User: The target is the bacterial ribonuclease VapC.

Target sequence: MYLLDTNVVSELRRASRADPRVLAWAHGVPTAALFISVITLLELEKGVLLAERRDPIQGAMLRAWLSGQVEPSFADRTLVIDAATAKRCAALHVPNPRPDRDSLIAATALEHGFAVVTRNVADFAGTGVAVLDPWLS

Starting nanobody sequence: QVQLQESGGGLVQAGGSLRLSCAASGTTFPPLAMGWYRQAPGKERELVAGITLGGSAGYADSVKSRFTISRDNAKNTVYLQMNSLKPEDTAVYYCAAVVRSPLPGFYWGQGTQVTVSS

The two are predicted to dock like this:
């Protein structure tokens, strides 16, 4: 079971233009094994809202992607941050704080026993979460 | 697998017209949105026109009033009617689509060359 970081979902958005190693990895994994965090949903929604302000037509294309494709595809596989996850996340900040987004994603994956799939392996160092970089496959 | 195939490019004199077509295959639902992008040598790919499943269309300022995007949902096809073509319209034109799929992503065609001579 895999928790996709935002950079992986953004790479998959490129589809035929995405890195072939990322595509091959994603196609080799059962869809039912692919999950996202509400933190990724937050980051994607922010990006679409910014695009809609800057360039309404590009924003509409990205909105179609997010609301019409990403959200339905992950409707049953979007992981929330509950109390247990929040307490686990707090433990990742002690004794050494780290960025909240990284600790929330790591804690979500740890709570479910999932690996984090990301280009930014170093962001998750020292959290104890299993990490996979699909750009190296 | 979803595939997009562009057609209709070619060489045309300034002031002329071309109609580009892009057919989406490998999907059971109409694309949620489709668009035309273009890329001239040494430049970044830019959005030229986009159209949603509901029929709302928009255009880059540089092509407004000269280009018209339309779609035929029964054929999963988008069209770009390009009138009053200028040499600066010379580029590779790429079709893009957002389709329902197990892996979310934009799907891109291979591109079709449009060359406008003076």
């Amino acid at each position: 079971m895999y928790l996709l970081d935002t950079n992986v979902v953004s790479e998959l958005r490129r589809a035929s233009r995405a890195d072939p190693r990322v595509l091959a990895w994603a196609h080799g994994v059962p869809t039912a094994a692919l999950f996202i965090s509400v933190i990724t949903l937050l980051e994607l929604e922010k990006g679409v809202l910014l695009a809609e302000r800057r360039d309404p037509i590009q924003g509409a294309m990205l909105r179609a992607w997010l609301s019409g494709q990403v959200e339905p595809s992950f409707a049953d596989r979007t992981l929330v941050i509950d109390a247990a996850t929040a307490k686990r996340c707090a433990a990742l900040h002690v004794p050494n704080p780290r960025p909240d987004r990284d600790s929330l994603i790591a804690a979500t994956a740890l709570e479910h026993g999932f690996a984090v799939v990301t280009r930014n392996v170093a962001d998750f160092a020292g959290t104890g979460v299993a990490v996979l970089d699909p750009w190296l496959s | 697998q979803v595939q997009l195939q562009e057609s209709g490019g070619g060489l045309v004199q300034a002031g002329g017209s071309l109609r580009l077509s892009c057919a989406a295959s490998g999907t059971t639902f109409p694309p949620l949105a489709m668009g035309w992008y273009r890329q001239a040598p040494g430049k970044e790919r830019e959005l030229v026109a986009g159209i949603t499943l509901g029929g709302s269309a928009g255009y880059a300022d540089s092509v407004k009033s000269r280009f018209t995007i339309s779609r035929d949902n029964a054929k999963n096809t988008v069209y770009l009617q390009m009138n009053s073509l200028k040499p600066e319209d010379t580029a590779v034109y790429y079709c893009a689509a957002v389709v329902r799929s197990p892996l979310p992503g934009f799907y891109w065609g291979q591109g079709t060359q449009v060359t406008v001579s003076s």

None of these binders has been made or assayed, so all structures and binding effects are predictions.

Numbering sequentially along each chain, what does mutating Gly50 to Leu in the binder's CDR2 do?

Reply: Predicted affinity is essentially unchanged. Gly50 only grazes target Ile57, whereas leucine rests against target Ile57 and Ala60. Meanwhile, binder Ala33 loses its contact with target Met61, which may cancel the gain. The starting design remains the parent.

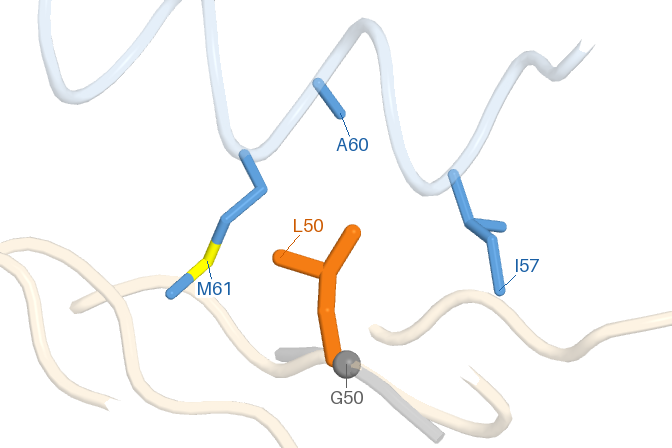
Gly50 to Leu, with the old side chain in gray, the new one in orange, and target Ile57, Ala60 and Met61 in blue. Here and below, any dashes link polar atoms that lie close in one sampled model; a bond that most other predictions lack is treated as absent in the text.

User: What about Val99 to Ile together with Phe106 to Tyr, both in CDR3?

Reply: Predicted affinity increases, and this design becomes the parent. Ile99 keeps the hydrogen bond from its backbone to target Gln69. Tyr106 retains the backbone pairing with target Arg13 and the packing against Arg13 and Trp65, though not Met61. Elsewhere, the backbone of binder Pro102 gains a hydrogen bond to target Ser73, and binder Val98 loses contact with target Trp65. The loop may sit better overall, but neither mutation can be credited alone.

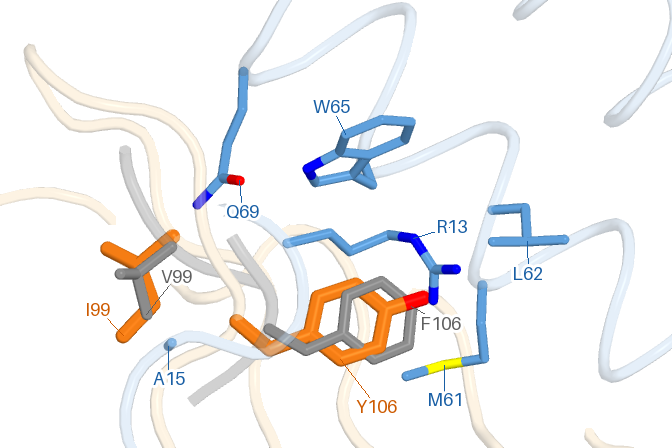
Val99 to Ile and Phe106 to Tyr, with target Arg13, Met61, Trp65 and Gln69.

User: How does Ala57 to Met in CDR2 fare with Ser101 to His in CDR3?

Reply: The pair decreases predicted affinity. Binder Ala57 brushes target Ile57, while the longer methionine finds no lasting contact. His101 preserves the backbone hydrogen bond to target Ser73, and binder Leu103 gains packing against target His27. These contacts do not explain the decline.

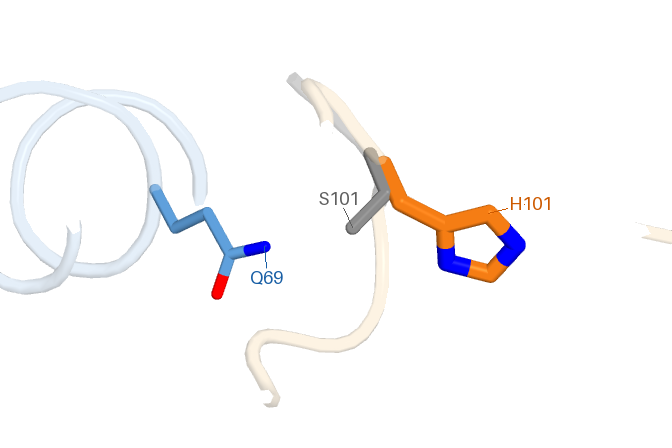
Ser101 to His beside target Gln69.

User: And Val98 to Ile with Tyr106 to Met, within CDR3?

Reply: Predicted affinity decreases sharply. Ile98 adds target Trp65 to valine's contacts with Ala64 and Gln69, and binder Leu103 picks up target His27. Met106 holds on to target Arg13 but loses Trp65. Removing an aromatic ring from that tryptophan is a plausible cause, although this trial cannot separate the mutations.

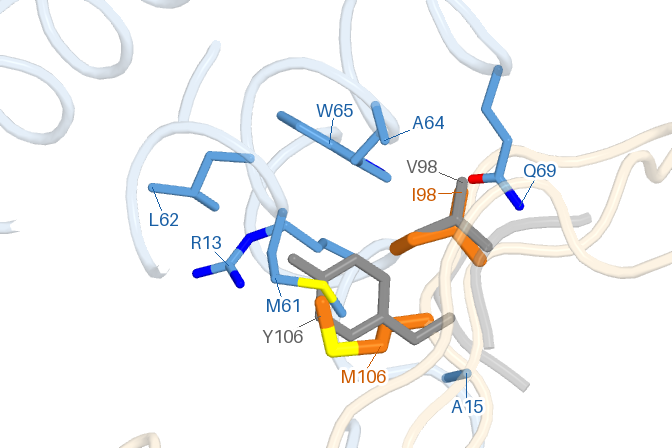
Val98 to Ile and Tyr106 to Met, with target Arg13, Ala64, Trp65 and Gln69.

User: What happens with Pro104 to Ala plus Tyr106 to Phe?

Reply: There is a large decrease in predicted affinity, and the binder can no longer be placed reliably. In the parent, Pro104 nestles against target Gln69, Val70 and Phe74, while Tyr106 lies against Arg13 and Trp65. Since the starting design accommodates Phe106, losing proline's rigid, nonpolar ring seems the likelier cause, though it is not isolated here.

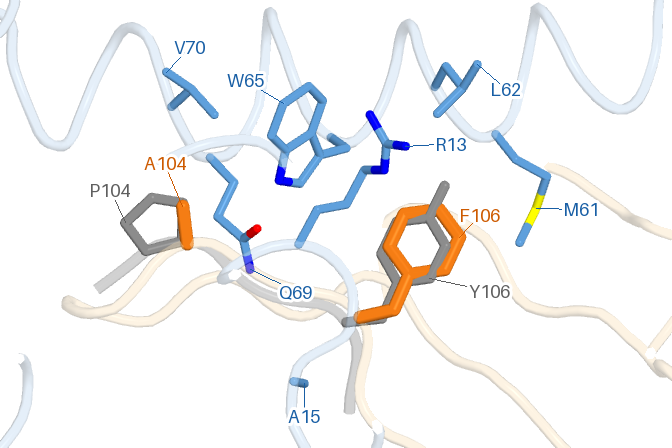
Pro104 to Ala and Tyr106 to Phe, with target Arg13, Trp65, Gln69 and Val70.

User: What does Gly105 to Asp do in the same loop?

Reply: It decreases predicted affinity greatly. The backbone of Gly105 forms a hydrogen bond to target Gln69, while the mutant has no dependable bound model. A charged side chain may not fit so close to the target, or the loop may need backbone angles that glycine adopts most easily.

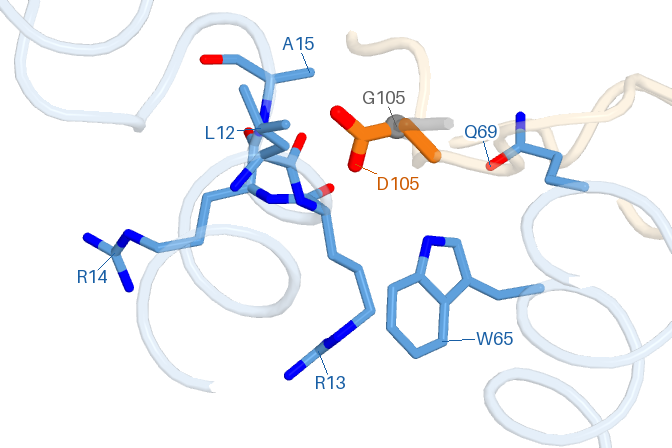
Gly105 to Asp overlaid on the parent's pose, with target Arg13, Trp65 and Gln69.

User: How about Ile99 to Asp?

Reply: Predicted affinity decreases steeply, and the binding arrangement becomes uncertain. Ile99 bonds to target Gln69 through its backbone, which aspartate could do in principle. Valine and isoleucine are both nonpolar and beta-branched, so they may support a loop shape that aspartate does not.

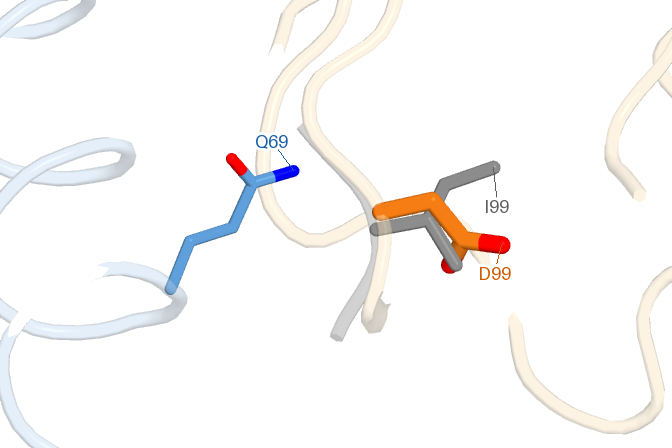
Ile99 to Asp beside target Gln69.

User: In CDR2, what comes of Thr52 to His?

Reply: A decrease in predicted affinity follows. Thr52 lightly touches target Ala60, and histidine makes no persistent contact, although binder Val98 regains target Trp65. The larger ring may suit this edge less well, but the contacts offer little explanation.

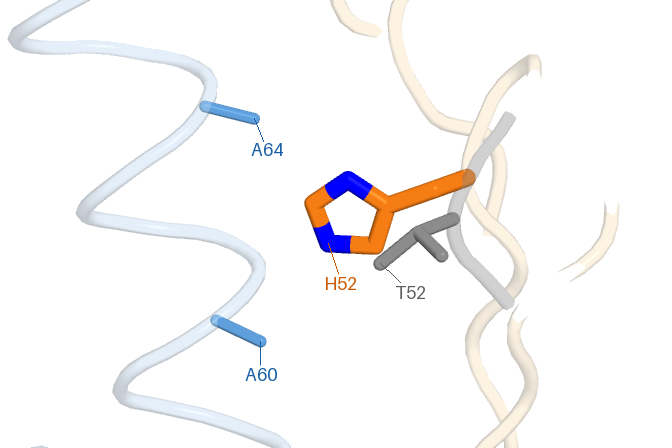
Thr52 to His near target Ala60 and Ala64.

User: What is the effect of Tyr106 to Trp in CDR3?

Reply: Predicted affinity decreases. Tryptophan keeps tyrosine's interactions with target Arg13 and Trp65 and also reaches Met61 and Leu62. In addition, binder Tyr37 gains a hydrogen bond to target Gln58, and binder Val98 meets target Trp65. The bulkier ring may carry a cost in strain that these added contacts do not reveal.

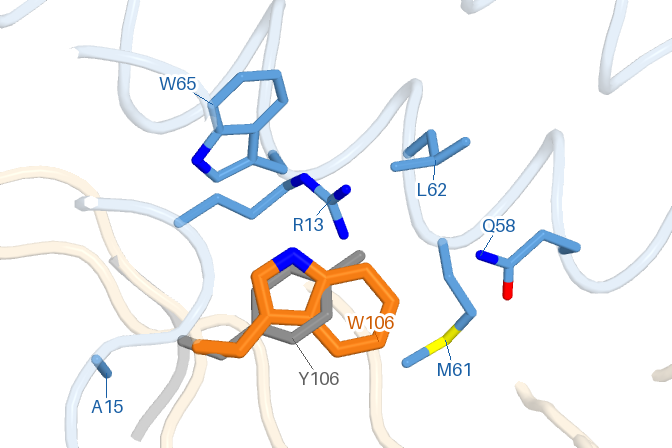
Tyr106 to Trp, with target Arg13, Gln58, Met61, Leu62 and Trp65.

User: And Tyr106 to His?

Reply: This decreases predicted affinity severely, leaving no trustworthy picture of the complex. Histidine is aromatic, but it is smaller and more polar than tyrosine or phenylalanine. It probably substitutes poorly for their packing against target Trp65 and Arg13.

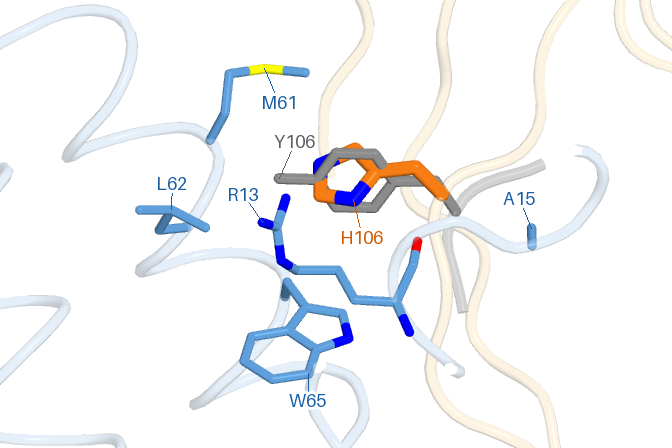
Tyr106 to His, with target Arg13, Met61 and Trp65.

User: How does a trial of Leu32 to Gly in CDR1 and Leu103 to Ile in CDR3 turn out?

Reply: Predicted affinity decreases markedly, and the binder's position is unresolved. In the parent, Leu32 covers target Gly68, while Leu103 skims target Leu12, Ala26, His27, Leu34 and Ser73. Glycine removes that cover, and isoleucine's branching could disturb CDR3. Either or both may be responsible.

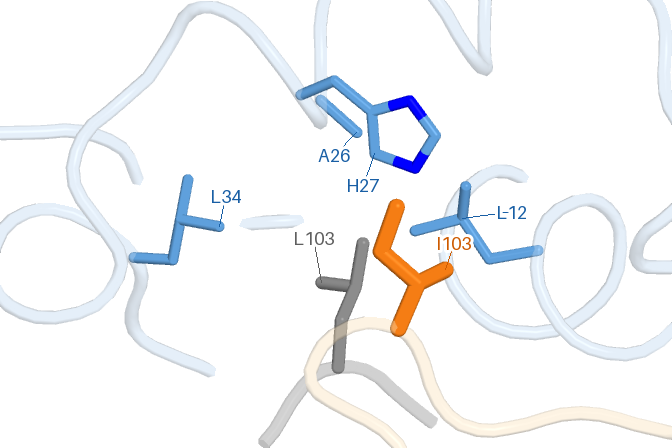
Leu103 to Ile, with target Leu12, Ala26, His27 and Leu34.

User: What about Tyr59 to Leu in CDR2, combined with Ser101 to His?

Reply: Together they decrease predicted affinity. Residue 59 stays in faint contact with target Ile57, and residue 101 keeps its backbone bond to target Ser73, so the contacts show no cause. Both trials containing His101 fare worse, which casts suspicion on it without isolating it.

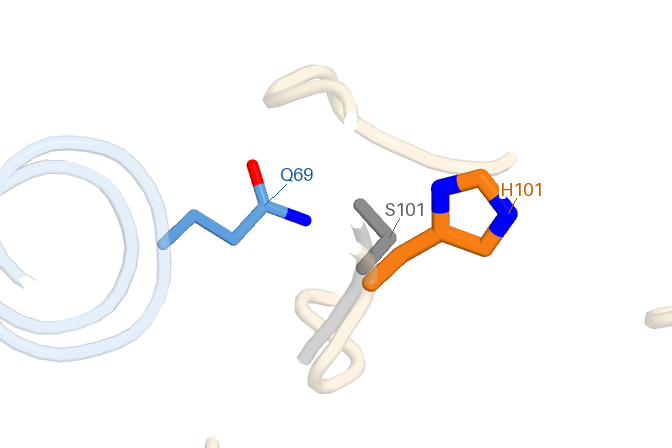
Ser101 to His near target Gln69.

User: What does Arg100 to Pro do in CDR3?

Reply: Predicted affinity increases substantially, making this the new parent. Arg100 only brushes target Gly68 and Pro72, and proline keeps just the light touch on Gly68. Next door, however, binder Ser101 gains a hydrogen bond to target Gln69. Proline restricts the backbone, so it may hold the loop in a binding shape that positions this serine.

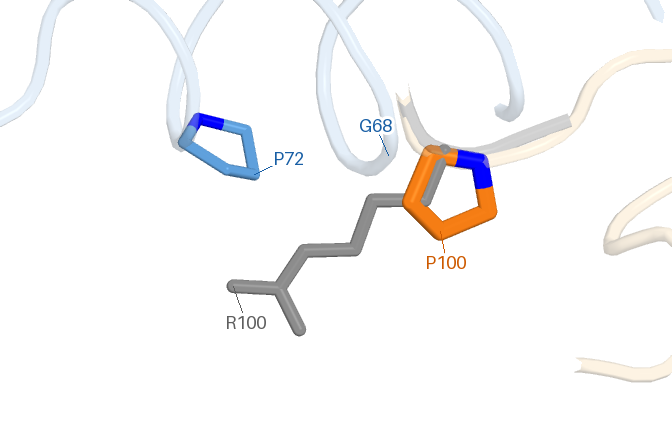
Arg100 to Pro, with target Gly68 and Pro72.

User: How do Leu32 to Tyr in CDR1 and Gly50 to Asp in CDR2 fare together?

Reply: They bring a large decrease in predicted affinity. Tyr32 still lies over target Gly68, and Asp50 reaches target Met61 where glycine only grazed Ile57, but binder Ser101 loses its bond to target Gln69. Placing a charge against a nonpolar patch is probably costly, although the bulkier tyrosine may contribute.

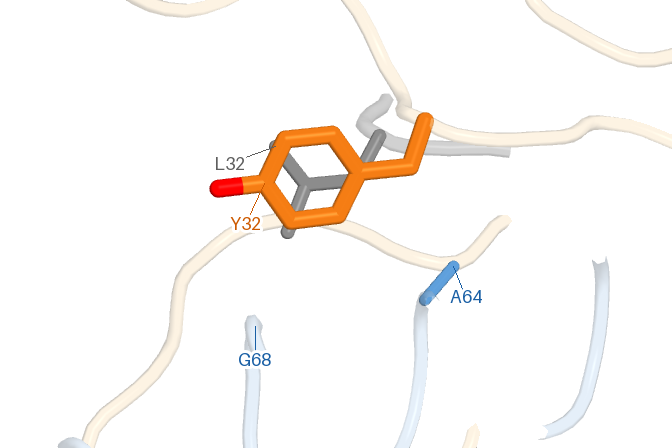
Leu32 to Tyr, with target Ala64 and Gly68.

User: And Gly58 to Val in the binder's CDR2?

Reply: Predicted affinity decreases strongly, with no reliable docking. Gly58 has only marginal contact with target Ile57, so there is little to lose directly. Valine might crowd that residue or distort the nanobody's own backbone.

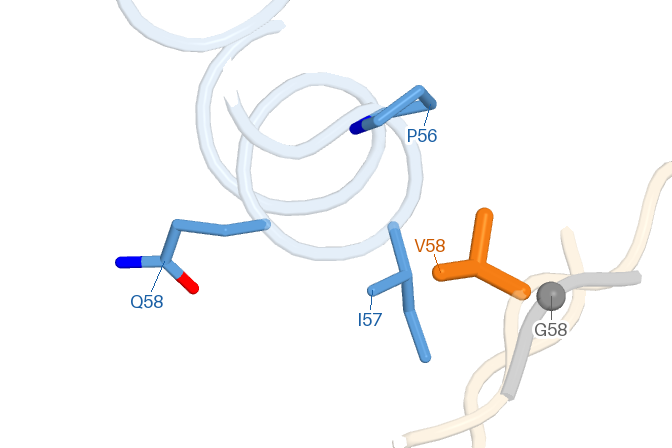
Gly58 to Val overlaid on the parent's pose, with target Pro56, Ile57 and Gln58.

User: What happens with Ser101 to Gln in CDR3?

Reply: The mutation sharply decreases predicted affinity. The backbone bond to target Ser73 survives, but the hydrogen bond to target Gln69 disappears. Glutamine is polar too, yet it is probably too long to take the place of serine's hydroxyl.

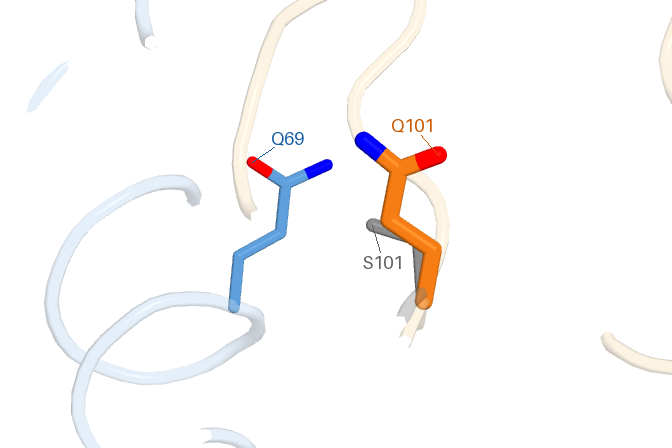
Ser101 to Gln beside target Gln69.

User: How about Gly50 to Met in CDR2?

Reply: Predicted affinity increases, and Met50 joins the parent. Where glycine hardly reaches target Ile57, methionine spreads across Ile57, Ala60 and Met61. Binder Leu47 also gains target Met61, and binder Val98 gains target Trp65. A flexible, nonpolar chain may follow this patch better than branched leucine or charged aspartate, though leucine appears in a different parent and aspartate alongside another mutation.

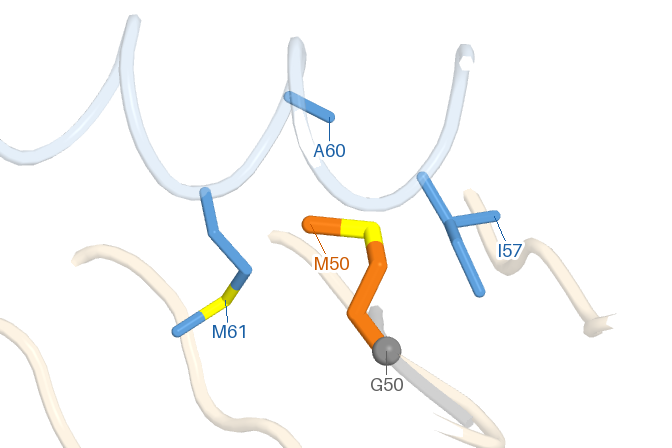
Gly50 to Met, with target Ile57, Ala60 and Met61.

User: What does Ala33 to Pro do in CDR1?

Reply: Predicted affinity decreases heavily, and no convincing complex emerges. Ala33 sits at the fringe of target Met61 and Ala64. Proline removes a backbone hydrogen-bond donor and may deform the strand leading out of CDR1. The parent stays as it is.

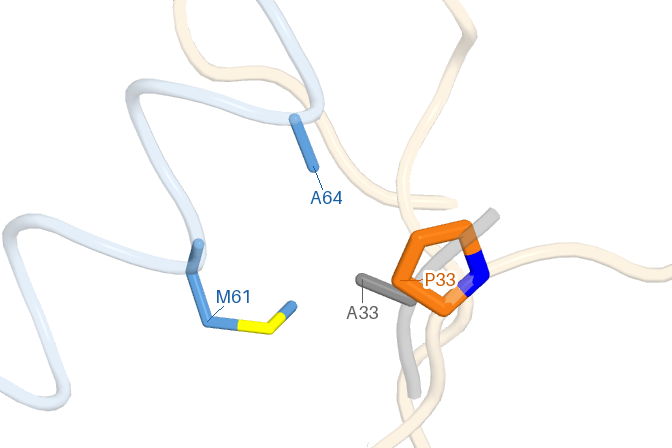
Ala33 to Pro overlaid on the parent's pose, with target Met61 and Ala64.

User: Which design is best overall, and what does this target want from a binder?

Reply: The best design carries Gly50 to Met, Val99 to Ile, Arg100 to Pro and Phe106 to Tyr. Its predicted affinity is far above that of the starting design, and its interface is modelled with confidence.

Final sequence: QVQLQESGGGLVQAGGSLRLSCAASGTTFPPLAMGWYRQAPGKERELVAMITLGGSAGYADSVKSRFTISRDNAKNTVYLQMNSLKPEDTAVYYCAAVIPSPLPGYYWGQGTQVTVSS

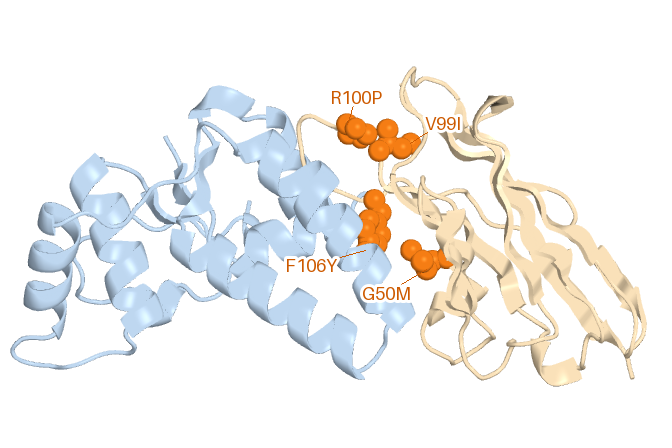
The whole final complex, with the target in pale blue, the binder in pale orange and the side chains that differ from the start as orange spheres.

The predictions favor an interface carried by a well-shaped CDR3. Target Gln69 is its hub, forming hydrogen bonds with binder Ser101 and the backbones of Ile99 and Gly105, while target Ser73 holds the backbone of Ser101. The favored loop has a branched nonpolar residue at 99, proline at 100, a small hydroxyl at 101 and glycine at 105. Binder Val98, Pro104 and Tyr106 gather around target Trp65, and Pro104 also meets target Val70 and Phe74. Position 106, which pairs with the backbone of target Arg13, appears best served by a tyrosine-sized aromatic ring.

Outside CDR3, the predictions favor nonpolar cover, with binder Met50 and Leu47 over the patch around target Ile57 and Met61, and binder Leu32 over target Gly68. Framework Trp108 bonds to the backbone of target Arg14. It also lies against target Arg17, as does binder Arg45 despite their like charges, but no trial probes either position.

The predictions argue against aspartate at binder positions 99 and 105, tryptophan or histidine at 106, longer side chains at 101, histidine at 52, valine at 58 and proline at 33. Paired mutations suggest, less firmly, keeping Pro104 and Leu32 and avoiding aspartate at 50. Extra contacts alone do not ensure higher predicted affinity, and the largest gain appears to come from shaping the loop that makes them.